# Shaping a nanobody against a REJ domain-containing protein

A proline sat at the centre of this site, in a loop of a REJ domain-containing protein from Actinomycetota, and all three CDRs of the starting nanobody touched it. The structures and binding outcomes described here were computed, and none came from an assay.

Target: MSVPTLAPYLSSALDAELEEWGPLPEATGPVMATAGSTLWEEGDASVGIWECAAGPSYWKLDTHELVHIIAGHLTITPDDGTQFTLKTGDVALFPRGWSGTWELHETVRKVFAVF

Starting nanobody: QLQLQESGPGLVKPSETLSLTCTVSGGYVIDSDYFWGWIRQPPGKGLEWIGHIRIDIFSNYNPSLENRVTISVDTSKNQFSLKLSSVTAADTAVYYCAREPTQQGRGRKGLFDYRGQGTLVTVSS

Structure prediction before any mutation:
Amino acid sequence: MSVPTLAPYLSSALDAELEEWGPLPEATGPVMATAGSTLWEEGDASVGIWECAAGPSYWKLDTHELVHIIAGHLTITPDDGTQFTLKTGDVALFPRGWSGTWELHETVRKVFAVF
Amino acid sequence: QLQLQESGPGLVKPSETLSLTCTVSGGYVIDSDYFWGWIRQPPGKGLEWIGHIRIDIFSNYNPSLENRVTISVDTSKNQFSLKLSSVTAADTAVYYCAREPTQQGRGRKGLFDYRGQGTLVTVSS
């Protein structure tokens, strides 16, 4: 805990077995089950793996979030912007205060960093 | 320390509206980092999610109850409330109000992190 910087922060993101994190509260339609693994955290910052079942959800972010989609695809509709799609391999940065819809078309797995 | 306390009538007649209020202390319902919600446990059954609200953003309800449920917030009293219309005996349950954090990049076990003690509401003529 007091000296975590010597531990490895990497794992097989595609093959990782994730802990159940329960239903996504941001869901706006059907229940969207989530799972994840926190690889590192300090204060409000964290890095991890997240997986979520298909469905629509609405987000308002209170931190920056870097997202790397490693499985599945989703449509992003910013409140103040043009809709776009993220798919496997894509990277996006959502700045603090960003708001909009994430519509997951299938189970999506991402590597994320919030800071 | 955060506390949630349910209040409202314990007996409601069939076809009427069940109305409960949750009073929040040690925290604020206006805090949009949280969802404020209601769950219930009918006699001899498991917990059933009713719905929740994220202030000034949106609310979401259990599809099986959606046409009968309204959750609202009174920021001046630091309260949120449940209305369930057209009740029947099947709506008899212990009702709990609850708080749930948002899930941006944080590891959470998917249930509410704070819950009231619950209040029994009986639907009976």
């Amino acid at each position: 805990m007091s000296v975590p910087t010597l531990a490895p922060y990497l794992s097989s993101a595609l093959d990782a077995e994730l802990e159940e994190w329960g239903p996504l509260p941001e869901a706006t339609g059907p229940v969207m089950a989530t799972a994840g693994s926190t690889l590192w955290e300090e204060g409000d910052a964290s890095v991890g793996i997240w997986e979520c079942a298909a469905g629509p959800s609405y987000w308002k972010l209170d931190t920056h979030e870097l997202v790397h989609i490693i499985a599945g695809h989703l449509t992003i509709t910013p409140d103040d912007g043009t809709q776009f799609t993220l798919k496997t391999g894509d990277v996006a940065l959502f700045p603090r205060g960003w708001s909009g819809t994430w519509e997951l078309h299938e189970t999506v797995r991402k590597v994320f960093a919030v800071f | 320390q955060l506390q949630l306390q349910e209040s409202g009538p314990g007996l409601v007649k069939p076809s009427e509206t069940l109305s409960l209020t949750c009073t929040v202390s040690g925290g604020y319902v206006i805090d949009s980092d949280y969802f404020w919600g209601w769950i219930r446990q009918p006699p001899g059954k498991g917990l059933e999610w009713i719905g929740h609200i994220r202030i000034d953003i949106f609310s979401n309800y259990n599809p099986s109850l959606e046409n009968r449920v309204t959750i609202s917030v009174d920021t001046s009293k630091n309260q949120f409330s449940l209305k369930l219309s057209s009740v029947t005996a099947a709506d008899t349950a212990v009702y709990y109000c609850a708080r749930e954090p948002t899930q941006q990049g944080r590891g959470r076990k998917g249930l509410f992190d704070y819950r009231g003690q619950g209040t029994l509401v009986t639907v009976s003529s």

Numbering runs sequentially along each chain, without an antibody scheme. Every mutation was made in the binder, on the best design at that point, called the parent.

## CDR1 and CDR2 beside target Lys60 and Asp62

Asp33Arg + Arg54Tyr raised predicted affinity sharply and became the parent. Binder Asp33 had held a negative charge close to target Asp62, whereas Arg33 lay against that residue. Binder Arg54 had hydrogen-bonded to the backbone of target Lys60, while Tyr54 packed against both Lys60 and target Tyr58. Binder Ser32 and Ile55 also settled onto the lysine. Charge relief and aromatic packing could each have helped, but their shares could not be separated.

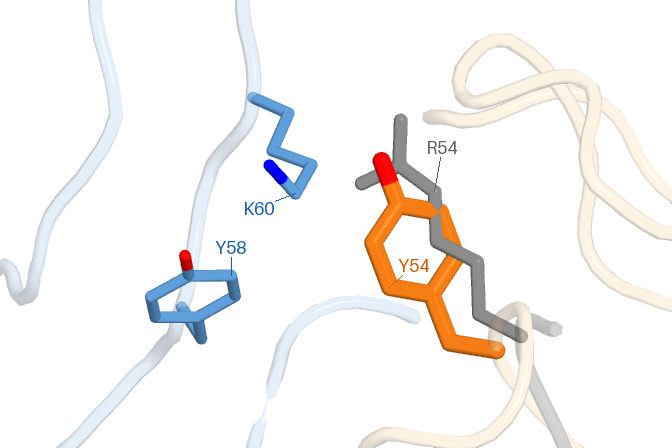
Arg54Tyr beside target Tyr58 and Lys60, with the old side chain in gray, the new one in orange and target residues in blue. Throughout, dashed lines are the polar contacts of just the one model drawn; the discussion ignores those that don't recur across predictions.

## The CDR3 tip and neighbouring CDR1

Gly105Lys ranked far lower. The glycine had no steady target contact in this parent, yet the lysine variant could not be placed with confidence. Glycine fits tight spaces and unusual backbone angles, so the CDR3 turn may have been unable to accommodate a side chain.

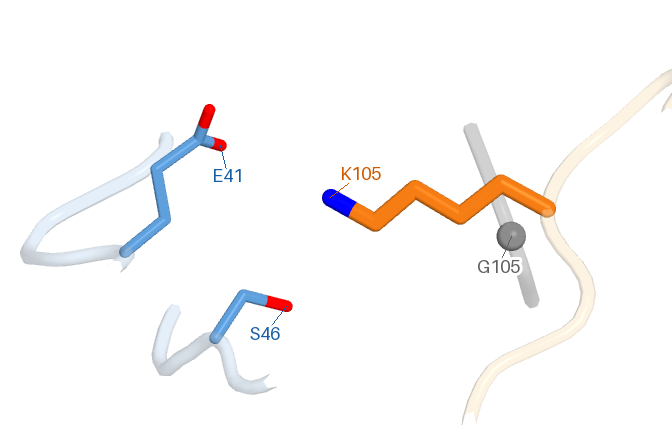
Gly105Lys with target Glu41 and Ser46.

With Arg33Leu + Arg106Gln, computed binding went down steeply. Binder Leu33 still touched target Asp62 but offered no complementary charge. In CDR3, Arg106 had only grazed target Trp21, and Gln106 merely brushed target Thr38 and Phe112. Removing two positive charges near an acidic surface was a plausible cause, though neither mutation was tested alone.

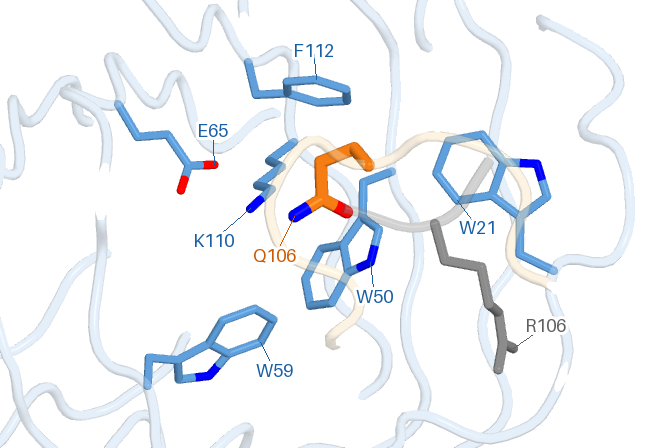
Arg106Gln, with the old binder laid onto the new pose, near target Trp21, Trp50, Glu65 and Phe112.

Gln104Arg was a poorer predicted binder. The arginine kept the glutamine's packing against target Leu61 and its hydrogen bond to Thr63, but lost the bond to the Asp62 backbone. The shorter, neutral amide apparently matched this stretch of the target better.

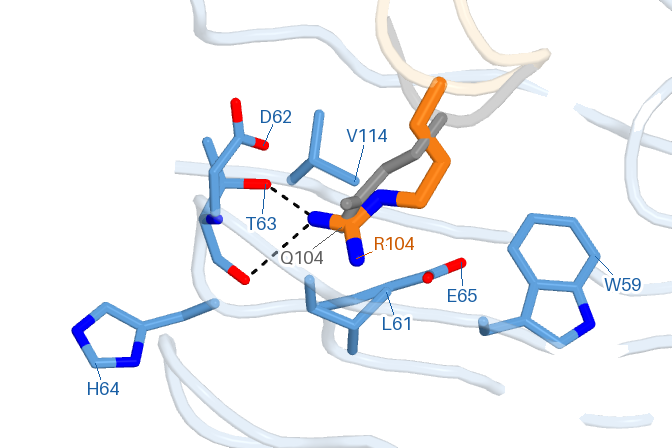
Gln104Arg among target Leu61, Asp62, Thr63, Glu65 and Val114.

Ser32Asp was expected to reduce affinity greatly. The CDR1 serine had rested against target Lys60, and the variant gave no reliable binding arrangement. An aspartate might seem a natural partner for lysine, but it is costly to strip of water and may also have been repelled by nearby target Asp62.

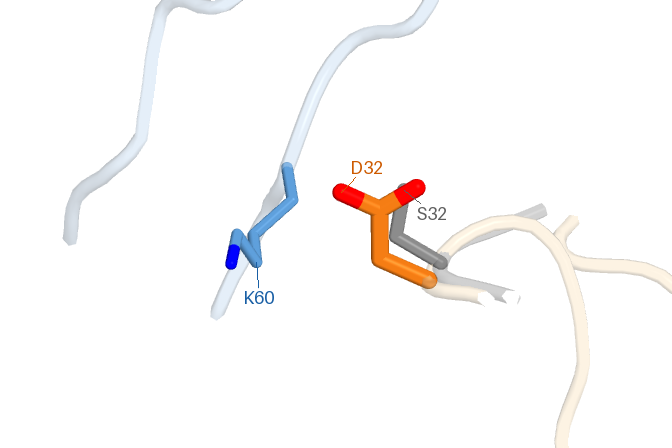
Ser32Asp next to target Lys60.

## CDR2 between the target's proline loop and Tyr58

Predicted affinity fell a long way with Phe58Met + Asn60Ile. Binder Phe58 had spanned target Glu26, Thr28 and Tyr58, and methionine lost the Glu26 contact. Binder Asn60 had hydrogen-bonded to the backbone of target Pro25 and Ala27, which an isoleucine side chain cannot do, and Ile60 leaned on Thr28 instead. Either mutation could have loosened the hold on the loop.

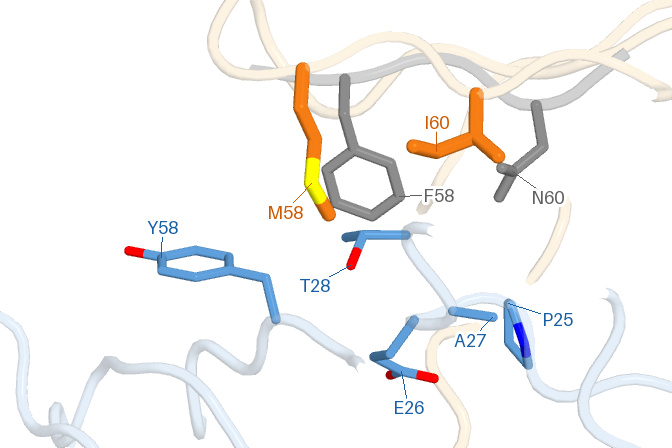
Phe58Met + Asn60Ile against target Pro25 to Thr28 and Tyr58.

Phe58Lys also ranked far below the parent, and its position on the target was uncertain. As a single mutation, it gave more direct evidence for the ring. A flexible, charged chain was presumably a poor substitute for a flat surface bridging the target's loop and Tyr58, even with acidic Glu26 close by.

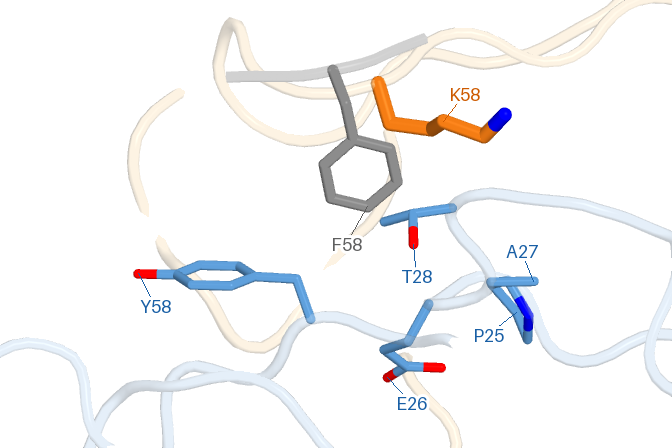
Phe58Lys with target Pro25 to Thr28 and Tyr58.

Phe58Met + Arg106Val made a much poorer predicted binder. No dependable complex emerged, so new contacts could not be read. Binder Arg106 had only skimmed target Trp21, which made the well-packed Phe58 ring the likelier loss, although the missing charge may have counted too.

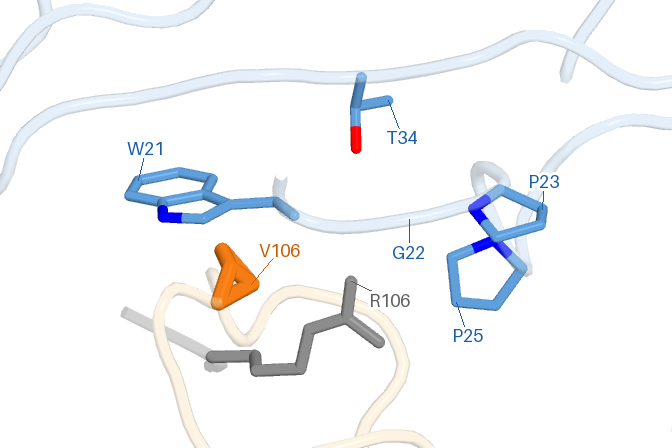
Arg106Val, with the variant laid onto the parent's pose, near target Trp21, Pro23, Pro25 and Thr34.

For Ile57Met + Phe58Asn, computed binding again dropped heavily. Both original residues had packed against target Tyr58, and the variant found no convincing placement. Exchanging a branched chain and a ring for a flexible chain and a small amide probably dismantled that hydrophobic patch.

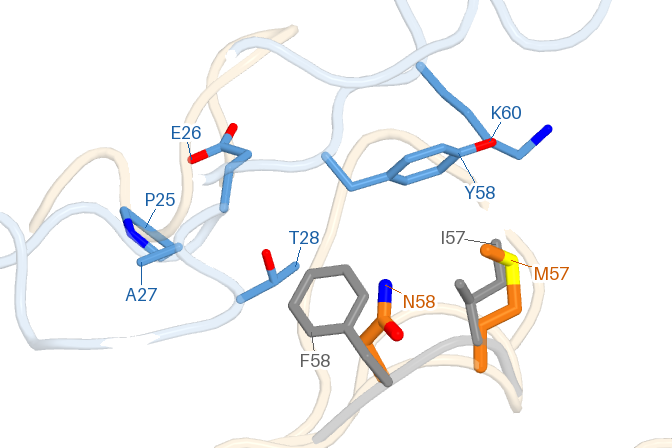
Ile57Met + Phe58Asn, with the variant laid onto the parent's pose, near target Glu26, Thr28, Tyr58 and Lys60.

## The flanks of the site in CDR1 and CDR3

Ser32Thr + Arg33Asn ranked lower. Binder Thr32 kept the contact with target Lys60, and Asn33 hydrogen-bonded to target Asp62 where arginine had packed. A neutral hydrogen bond may have been worth less than a positive charge there, though threonine's extra methyl could also have been responsible.

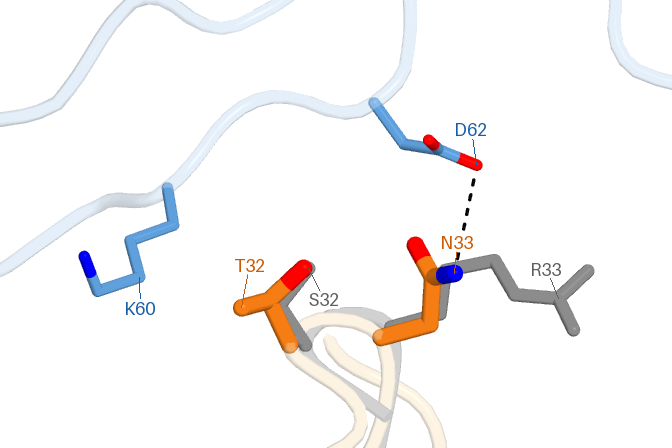
Ser32Thr + Arg33Asn beside target Lys60 and Asp62.

Gly107Lys + Phe112Tyr was a better predicted binder, and both mutations were carried forward. Binder Gly107 had made a backbone hydrogen bond to target Thr38. Lys107 instead lay along target Trp21 and Glu19 and formed a salt bridge with the glutamate, using both its hydrocarbon stem and its charged tip. Binder residue 112 had no steady target contact before or after, so the lysine was the likelier contributor, although no variant isolated it.

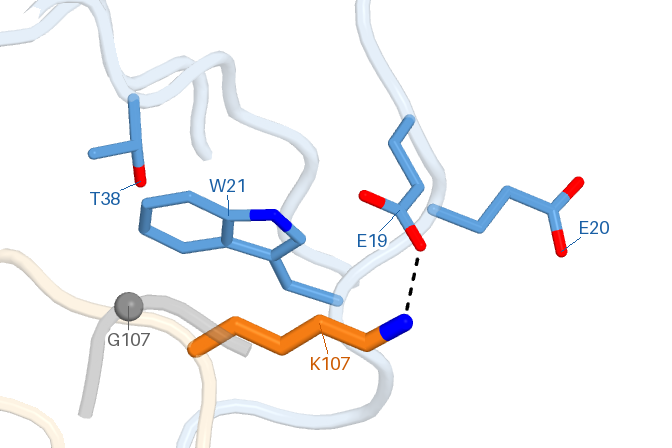
Gly107Lys with target Glu19, Glu20, Trp21 and Thr38.

## Along the target from Tyr58 to Asp62

Tyr54Arg + Phe58His sent predicted affinity far below that of the new parent. Binder Arg54 hydrogen-bonded to the backbone of target Tyr58 but gave up the tyrosine's packing against that residue and Lys60. Binder His58 retained only target Thr28, losing Glu26 and Tyr58. The binder's Arg33 and Ile55 also lost their contacts, suggesting that the two original rings helped seat this whole side.

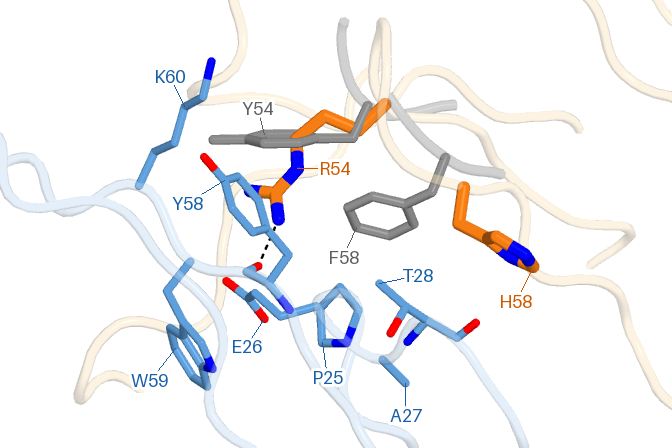
Tyr54Arg + Phe58His near target Glu26, Thr28, Tyr58 and Lys60.

Gln104Arg, tried on this newer parent, again lowered computed binding. Arginine gained a salt bridge with target Asp62, but the glutamine's packing against Leu61 and its hydrogen bonds to the Lys60 and Asp62 backbone disappeared. A charge pair seemingly could not make up for a well-fitted amide.

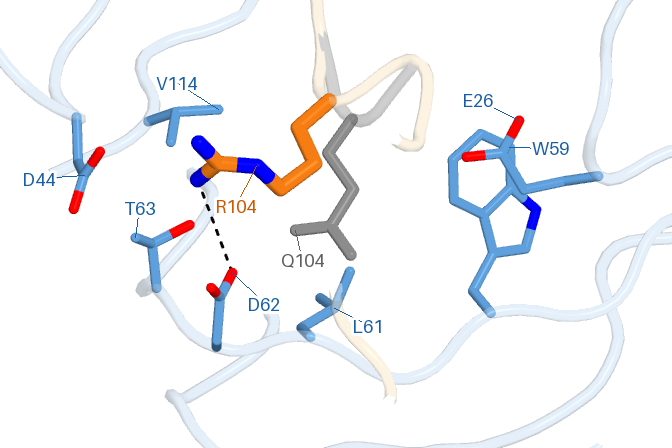
Gln104Arg with target Trp59, Leu61, Asp62, Thr63 and Val114.

## Around target Pro25 and the adjoining strands

With Glu100Ile, predicted affinity rose, and the variant became the parent. The CDR3 glutamate had no steady target contact in the preceding design, whereas isoleucine packed against target Pro25. A proline ring offers a nonpolar surface, which likely suited a branched hydrocarbon better than a carboxylate. Nearby, binder Asn60 exchanged its hydrogen bond to the Pro25 backbone for one to target Gly29.

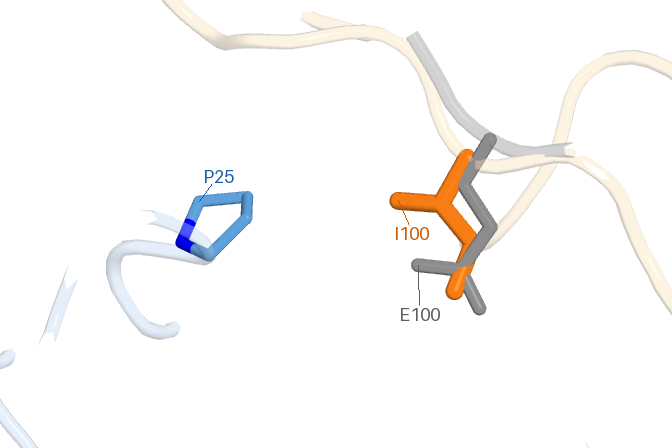
Glu100Ile beside target Pro25.

Gly105Ser ranked much lower. In this parent the glycine's backbone hydrogen-bonded to target Ser46, while serine made only glancing contact with target Trp21. Binder Arg33, Ile55 and Asn60 lost contacts as well. Together with the lysine result, this suggested that even a small side chain disturbed the turn and shifted the binder.

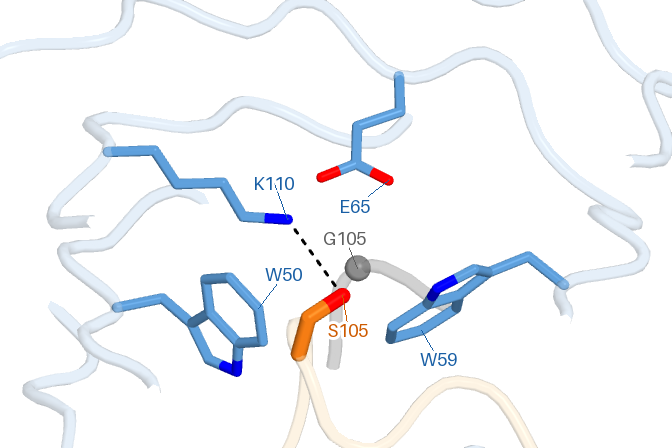
Gly105Ser, with the old binder laid onto the new pose, near target Trp50, Trp59, Glu65 and Lys110.

Tyr54Asn + Ile100Tyr was expected to cut affinity severely. The parent's residues had packed against target Tyr58, Lys60 and Pro25, but the variant had no trustworthy bound structure to compare. Asparagine may have been too small at one position, or tyrosine too bulky at the other.

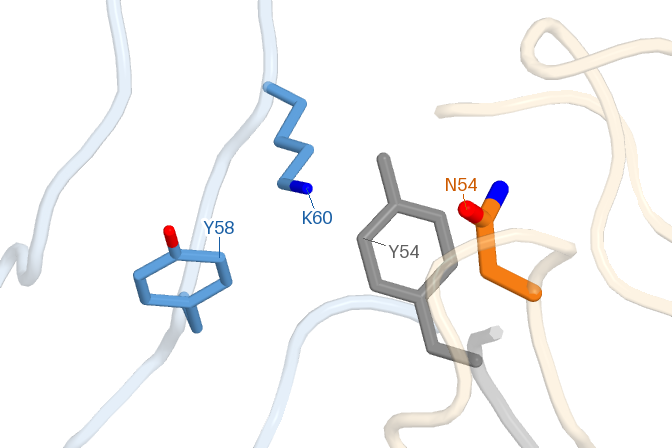
Tyr54Asn with target Tyr58 and Lys60.

Computed binding went far down with Phe35Asn + Tyr54Phe. Binder Phe54 preserved the packing against target Tyr58 and Lys60. In CDR1, however, Phe35 had covered target Pro25 and Glu26, and Asn35 scarcely reached the proline. That pointed to the lost ring at 35, without excluding a role for the Tyr54 hydroxyl.

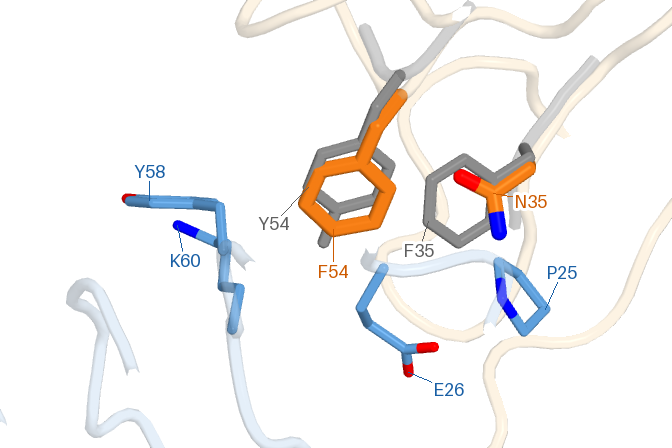
Phe35Asn + Tyr54Phe near target Pro25, Glu26, Tyr58 and Lys60.

## The whole interface

The best design carried Asp33Arg + Arg54Tyr + Glu100Ile + Gly107Lys + Phe112Tyr. It ranked far above the starting nanobody, and its interface was predicted with confidence.

Final nanobody: QLQLQESGPGLVKPSETLSLTCTVSGGYVIDSRYFWGWIRQPPGKGLEWIGHIYIDIFSNYNPSLENRVTISVDTSKNQFSLKLSSVTAADTAVYYCARIPTQQGRKRKGLYDYRGQGTLVTVSS

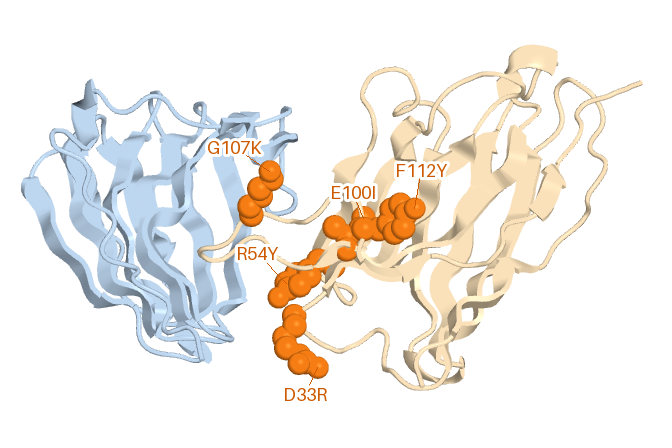
The final complex, with the target in pale blue, the binder in pale orange and side chains that differ from the start as orange spheres.

The predictions favored nonpolar cover for target Pro25, supplied by binder Phe35 and Ile100, with His52 and Asn60 hydrogen-bonding to that loop's backbone. They also favored large aromatic rings at binder positions 54 and 58, both against target Tyr58. Every variant that replaced binder Phe58 ranked far lower.

In CDR3, the preferred residues were glutamine at 104, against target Leu61 to Thr63, and glycine at 105. Binder Gln103 hydrogen-bonded to target Thr34 and Trp50 but was never varied. Positive charge appeared useful at particular places, with binder Arg33 and Arg106 beside target Asp62 and binder Lys107 beside target Glu19.

The predictions argued against acidic residues at binder positions 32, 33 and 100, arginine at 104, a side chain at 105, and small polar replacements for the interface rings. Even on this acidic target, they did not favor adding positive charge at the expense of close packing or backbone hydrogen bonds at the centre of the site.